The target was the thioredoxin domain of probable nucleoredoxin 3 from Arabidopsis thaliana: LYSILAAEGIEFLLSHSGEVPLEYIHGKTICLFFSAIWCRPCKDFTPELIKLYENLQNRGEELEIIFVSFDHDMTSFYEHFWCMPWLAVPFNLSLLNKLRDKYGISRIPSLVPLYSDEISVAEDVIGLIEDYGSEAFPFTKKRKEELKAIDDSKR

The starting design was a 93-residue minibinder: SPPRALLERVKKLPDEEIKDKLDEIAEEIYNLMKEYGVLEELNLEGVSLDELKKIIVIKPDTSPEEIRNKMKFFVNLIIDDDARMRRARGEPQ

Here is the predicted structure of the unmutated complex.
């Protein structure tokens, strides 16, 4: 899984403490978070994602979120990054373009879980989180169906 | 090493002195980033000293602890980048 990021030219990730080698994410569930500080929906969603992230960490889930910035300059990138508790791809417009194209990102915010081909990701992960909070994890079609079945049983 | 010595100075700096030392320390960080080639490696070539200071102190009410952590972050970038580059060249750490 981390080899996918290496193939795109990512040599390391950023934490609030410095560089983090790609090996750090080995064995974790990885989500790419496409966002920017100029994007009001992104700023509205970020607190919900932080709450979800903290809840899952407290439960012992091996989730890592990696910010991929659509910000226009370094100051905006860091301003946004400092508000997040997770990792980031270094600010690099060429790298952003590669990742945007690879994952077909047409709007932000977008959250992209990186699973093997065997696992189907829910179509609208942002919406699933808005509806179910941390219960949306691991953001699969199977999990979405489970949550919908629970809601239907409460009728 | 000069970045490691700066890291220790930042760690030991009293909270009440952080804002007074910001200009001095930010300039030291910036000069080390240039010396160690970090600006090129991290795509920071367009970042001025004034912009670095803004990145370290985003808002007027940024706490001394946050400022220290941002200072440490940038010093650690120099240390971590240098270590990574030495490893890639087969050099001692």
């Amino acid at each position: 899984l981390y080899s996918i990021l290496a193939a795109e030219g990512i040599e390391f990730l950023l934490s609030h403490s410095g560089e983090v080698p790609l090996e750090y994410i080995h064995g974790k569930t990885i989500c790419l978070f496409f966002s920017a500080i100029w994007c009001r929906p992104c700023k509205d969603f970020t607190p919900e994602l932080i709450k979800l992230y903290e809840n899952l960490q407290n439960r012992g889930e091996e989730l890592e979120i990696i910010f991929v910035s659509f910000d226009h300059d370094m100051t905006s990138f860091y301003e946004h990054f400092w508000c997040m508790p997770w990792l980031a791809v270094p600010f690099n417009l060429s790298l952003l373009n590669k990742l945007r194209d690879k994952y077909g990102i047409s709007r932000i915010p977008s959250l992209v879980p990186l699973y093997s081909d065997e696992i189907s990701v829910a179509e609208d992960v942002i919406g699933l989180i808005e509806d179910y909070g941390s219960e949306a994890f691991p953001f699969t079609k199977k999990r979405k169906e489970e949550l919908k079945a629970i809601d239907d049983s409460k009728r | 090493s000069p970045p490691r010595a700066l890291l220790e100075r930042v760690k030991k700096l009293p909270d009440e002195e952080i804002k007074d030392k910001l200009d001095e320390i930010a300039e030291e960080i910036y000069n080390l980033m240039k010396e160690y080639g970090v600006l090129e490696e991290l795509n920071l070539e367009g970042v001025s000293l004034d912009e670095l200071k803004k990145i370290i102190v985003i808002k007027p009410d940024t706490s001394p602890e946050e400022i220290r952590n941002k200072m440490k972050f940038f010093v650690n970038l120099i240390i971590d980048d240098d270590a990574r580059m030495r490893r890639a060249r087969g050099e001692p750490q």

The site combined a target loop, spanning E11 to E19, with a helical surface bearing target M74, T75, Y78, E79 and W82. Binder helix 5 ran along the loop and reached target Y78 and W82, while helix 4 and its flanking loops covered the helical surface and helix 3 met target F12. All structures and binding outcomes described here were computed, and none was measured. Each variant was made from, and compared with, the best design so far, and all substitutions were in the binder.

K70N was predicted to be severely damaging. In the starting design, binder K70 in helix 5 lay against target W82, whereas the variant could not be placed reliably on the target. Lysine can rest its long chain and positive charge against an indole ring, and the short, neutral asparagine probably supplied neither feature.

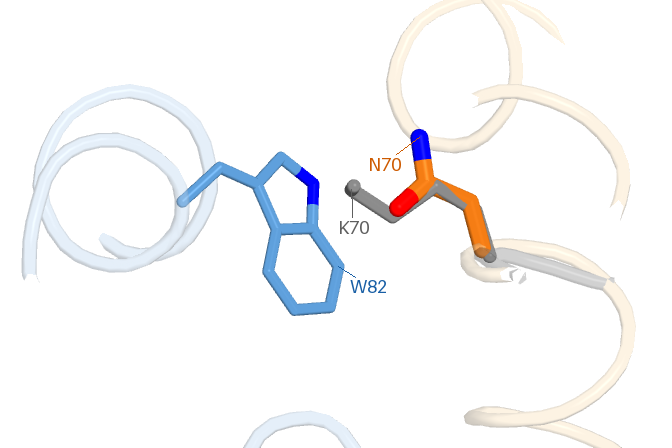
K70N beside target W82, laid onto the earlier design's pose, with the old side chain in gray, the new one in orange and the target in blue. Each close-up shows one of several predicted models, with close polar atoms joined by dashes; only those that persist from model to model count as bonds in the text.

I55L/F73I ranked far lower than the starting design. Binder I55 in helix 4 had contacted target M74, T75, Y78 and W82, while binder F73 in helix 5 had bridged target H16, S17 and G18 to Y78 and W82. No dependable complex was obtained. Altered branching at position 55 or loss of the ring at 73 could have spoiled the fit, but the effects were not separated.

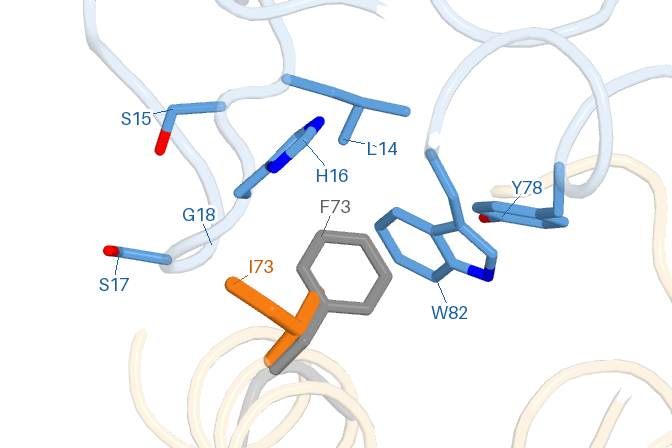
F73I laid onto the earlier design's pose, with target L14 to G18, Y78 and W82.

The I58V/R84A variant was predicted to bind much worse. Binder I58, in a loop, had rested on target E79 and W82, and binder R84 in helix 5 had formed salt bridges with target E11 and E19 while touching F12. Valine shortened one side chain and alanine removed the charge and reach of the other. The resulting binding mode was uncertain, and this pair alone could not assign the loss.

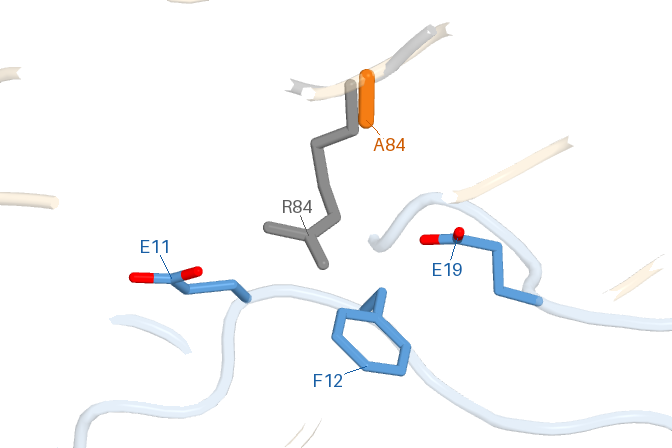
R84A with target E11, F12 and E19.

A large drop in rank followed L77Y. Binder L77 in helix 5 had sat against target G18, where the lack of a side chain allows close approach to the backbone. Tyrosine may have been too bulky for that space, although no reliable arrangement was available to confirm a clash.

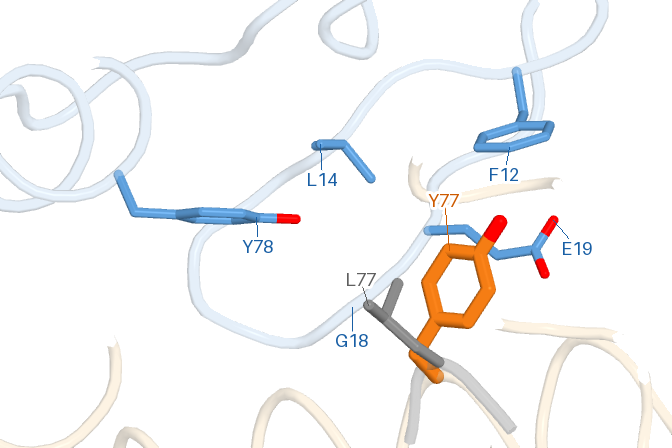
L77Y among target F12, L14, G18, E19 and Y78.

E51R was predicted to be strongly damaging. Binder E51 in helix 4 had only grazed target T75, yet the charge reversal left the binder without a convincing position on the target. The contacts did not explain this result.

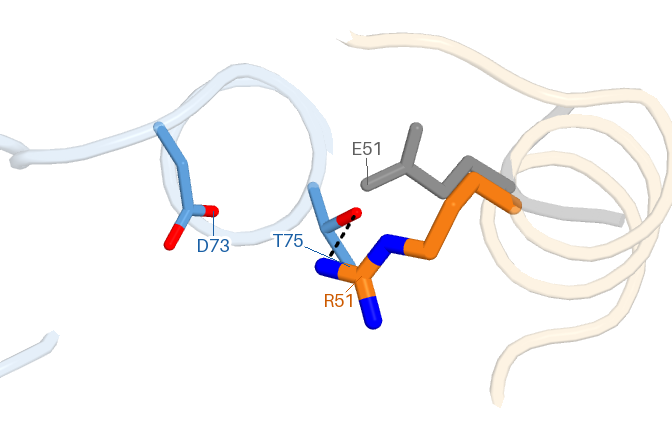
E51R near target D73 and T75.

N43S was predicted to be tolerated, with essentially unchanged rank, and was not carried forward. Binder N43, in a loop, had brushed target M74, F91 and N92, and serine kept only a marginal contact with N92. Exchanging small polar side chains at the rim of the interface apparently mattered little.

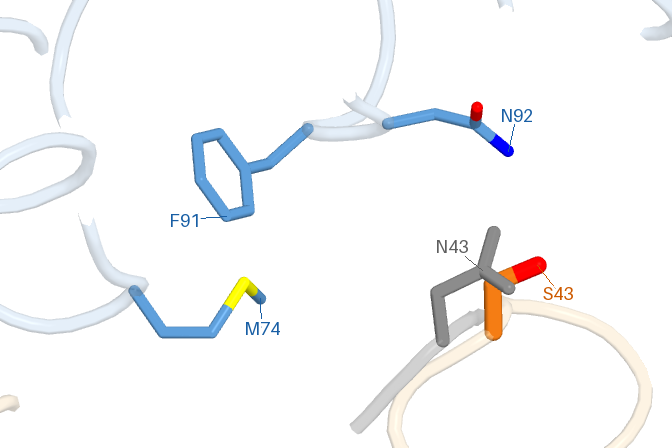
N43S with target M74, F91 and N92.

With F73N, the design was predicted to bind far worse. The binder's phenyl ring had filled the space between the target loop and target Y78 and W82, and without it the complex was poorly defined. This single substitution suggested that a small polar amide could not replace a broad nonpolar surface joining the two halves of the site.

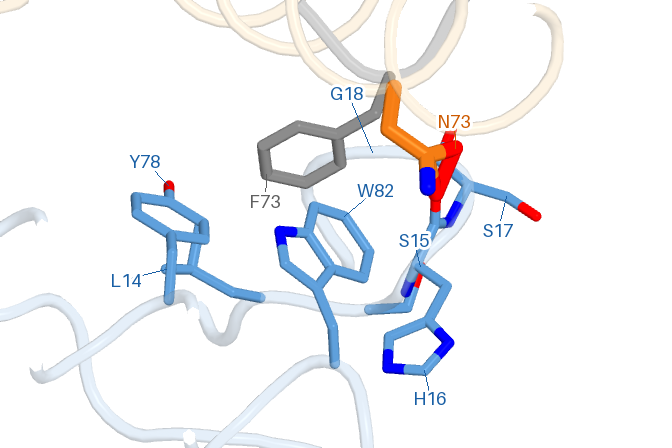
F73N with target L14 to G18, Y78 and W82.

K70E ranked far below the starting design. It replaced the binder lysine lying on target W82 with a shorter, negatively charged residue, and no trustworthy placement emerged. A carboxylate is a poor partner for the electron-rich face of tryptophan, so this result and K70N both pointed toward a preference for a long cation.

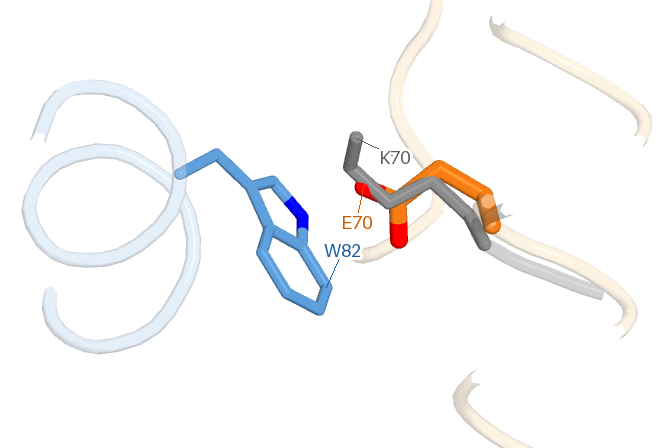
K70E laid onto the earlier design's pose, next to target W82.

The I55Y/D80Y pair was predicted to be highly damaging. Besides its nonpolar contacts, binder I55 had made a backbone hydrogen bond to target W82, and binder D80 in helix 5 had hydrogen-bonded to the backbone of target E19. Either tyrosine might have crowded these close approaches, but the modelled complex was too uncertain to show which.

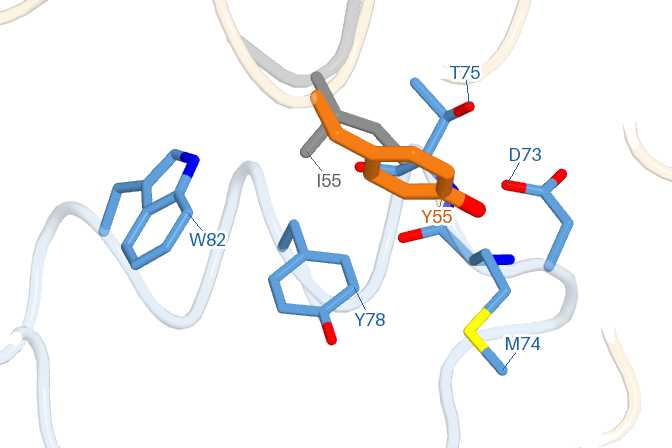
I55Y laid onto the earlier design's pose, with target D73, M74, T75, Y78 and W82.

D81H/R84G also ranked much lower. In binder helix 5, histidine removed the negative charge of D81 near target E19, but glycine eliminated the arginine that had paired with target E11 and E19. Glycine also tends to destabilize helices. The variant had no well-defined binding mode, and its resemblance to I58V/R84A implicated the loss of binder R84 without isolating it.

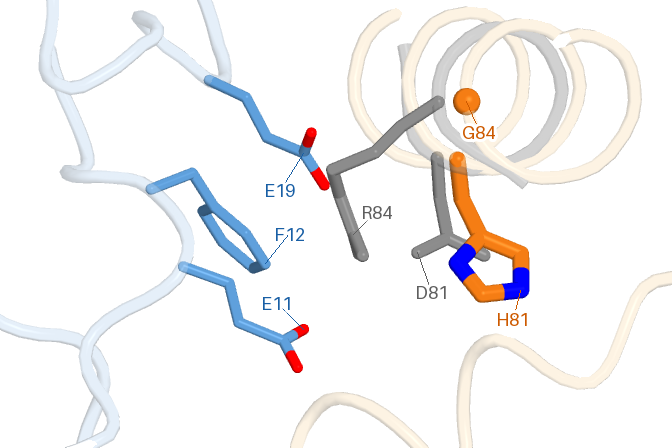
D81H/R84G with target E11, F12 and E19.

K70R/D80A was predicted to be strongly advantageous and became the best design so far. Binder R70 kept the contact with target W82, where a flat guanidinium group may stack better than a lysine amine. Binder A80 still touched target E19, giving up the backbone hydrogen bond but removing a negative charge beside that glutamate. Elsewhere, binder F73 gained target L14 and S15 and lost S17, binder D81 no longer lay close to target E19, and binder R84 lost its salt bridge to target E11. Neither substitution could be credited alone, and both were carried forward.

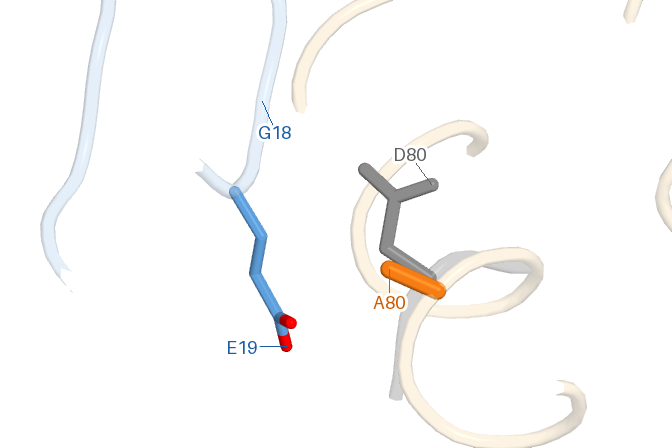
D80A beside target G18 and E19.

On this new background, A80N ranked about the same, and alanine was retained. Binder N80 restored the hydrogen bond to the backbone of target E19. The salt bridge from binder R84 to target E11 returned too, as did the proximity of binder D81 to target E19. These effects may have been small or may have cancelled. Since both residues are neutral, the value of removing the original charge remained unresolved.

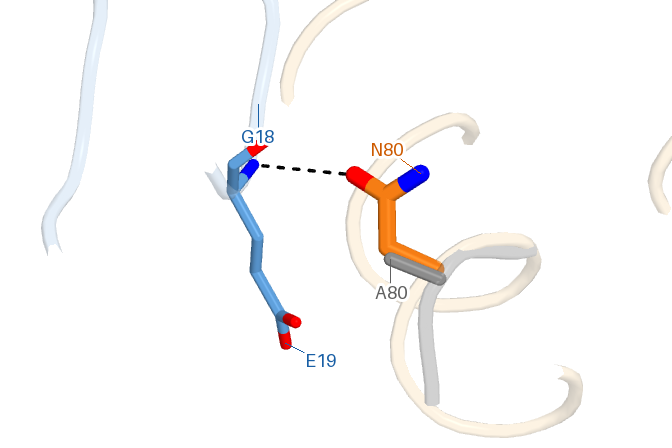
A80N beside target G18 and E19.

R70Y was predicted to bind much worse than the best design so far. Binder Y70 still lay against target W82, so contact alone did not account for the difference. Together with the asparagine and glutamate variants, this suggested that the position needed a positive charge on a long, flexible side chain, for which an aromatic ring was no substitute.

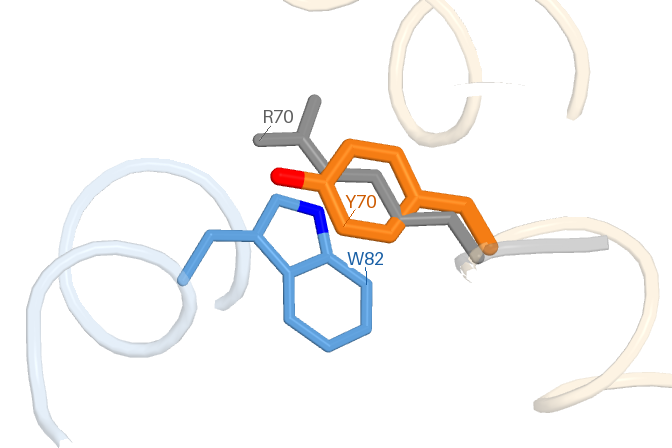
R70Y next to target W82.

The I58A substitution was predicted to be tolerated, leaving the rank about level, and was not kept. Binder I58 had contacted target E79 and W82, whereas alanine scarcely reached W82. That packing therefore seemed dispensable, making R84A the likelier cause of the earlier I58V/R84A result, although the backgrounds differed.

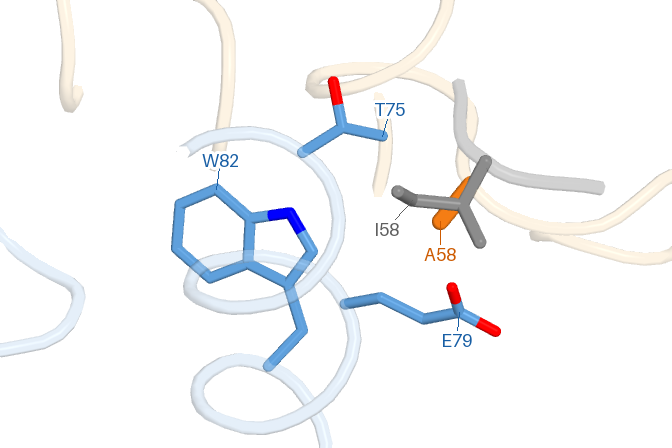
I58A with target T75, E79 and W82.

F73W ranked far lower. The binder tryptophan retained most of the phenylalanine's contacts, reached target F81 and hydrogen-bonded to the backbone of target S15. Binder F74 and L77 also gained contacts with target W82 and E19, respectively, but binder N76 lost its hydrogen bond to the backbone of target S17. The larger ring may have disturbed the fit against the loop at a cost that the added contacts did not repay.

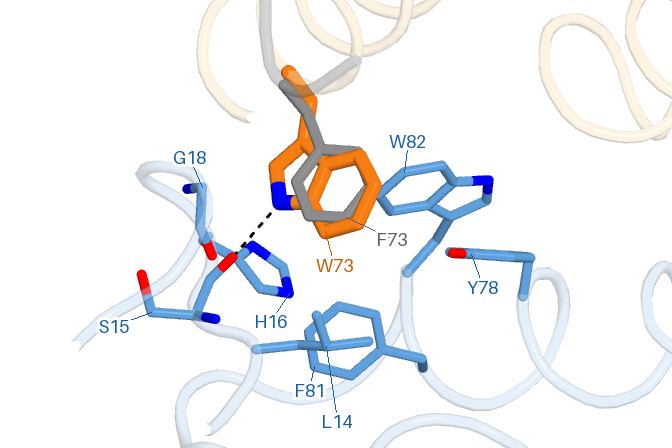
F73W among target L14, S15, H16, G18, Y78, F81 and W82.

For F74M/N76H, predicted binding was far worse. In helix 5, binder F74 had leaned on target Y78, and binder N76 had bonded to the backbone of target S17. The variant could not be positioned with confidence. Loss of either the aromatic pairing or the amide's hydrogen bond was a plausible cause, the latter echoing F73W.

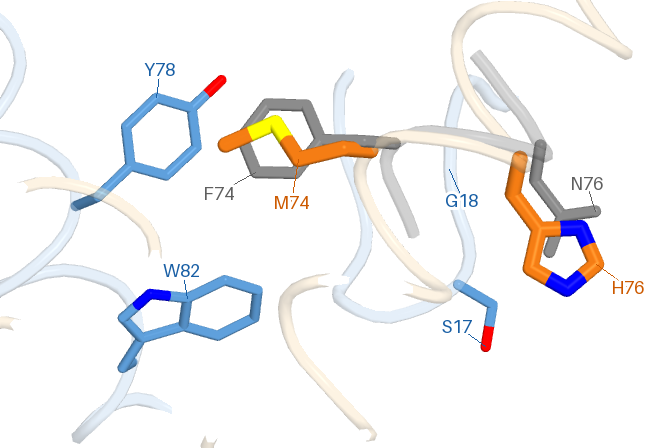
F74M/N76H with target S17, G18, Y78 and W82.

L44M was predicted to bind better and was carried forward. Binder M44, in a loop, contacted target M74 as leucine had. New contacts appeared elsewhere, between binder E41 and target F12, binder F73 and target F81, and binder L77 and target E19. The flexible, unbranched methionine may have let the binder settle more closely across the site while preserving a nonpolar contact.

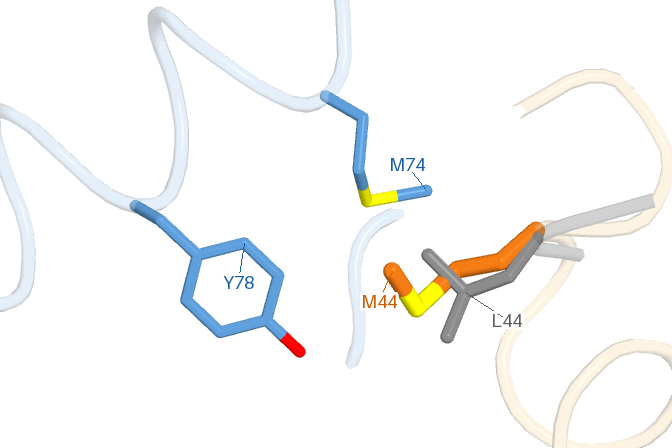
L44M near target M74 and Y78.

The best design overall carried L44M/K70R/D80A, ranked far higher than the starting design and had a confidently predicted interface. Its sequence was: SPPRALLERVKKLPDEEIKDKLDEIAEEIYNLMKEYGVLEELNMEGVSLDELKKIIVIKPDTSPEEIRNRMKFFVNLIIADDARMRRARGEPQ

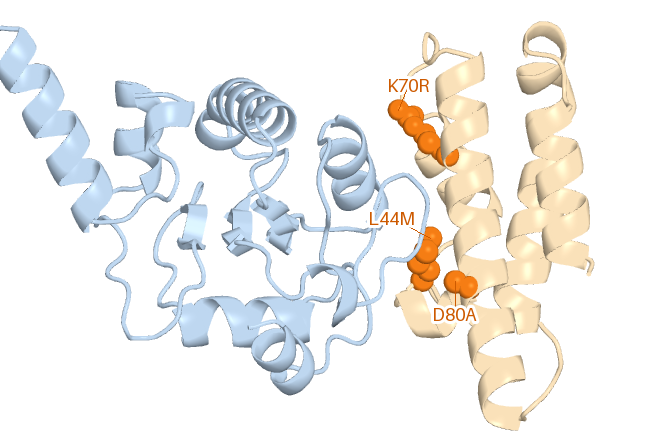
The final complex, with the target in pale blue, the binder in pale orange and the side chains that differ from the start as orange spheres.

Taken together, the predictions favored a binder that joined the target loop to the aromatic surface around target Y78 and W82. Binder position 73 did this best with phenylalanine, as both a small polar residue and a larger ring ranked far lower. Position 70 favored a long, positive side chain against target W82, with arginine in the best design and asparagine, glutamate and tyrosine all disfavored. Methionine was preferred to leucine at binder position 44, beside target M74, and leucine to tyrosine at position 77, over target G18. Neutral alanine and asparagine served about equally at binder position 80, beside target E19.

With less certainty, because the evidence came from paired substitutions, the predictions favored keeping binder I55 on the target's helical surface, F74 against target Y78, N76 bonded to the backbone of target S17, and R84 paired with target E19. Binder positions 43 and 58 accepted smaller residues. The changes to avoid were added bulk against the target loop, loss of positive charge at binder position 70 and probably 84, and, for reasons the contacts did not reveal, arginine at position 51.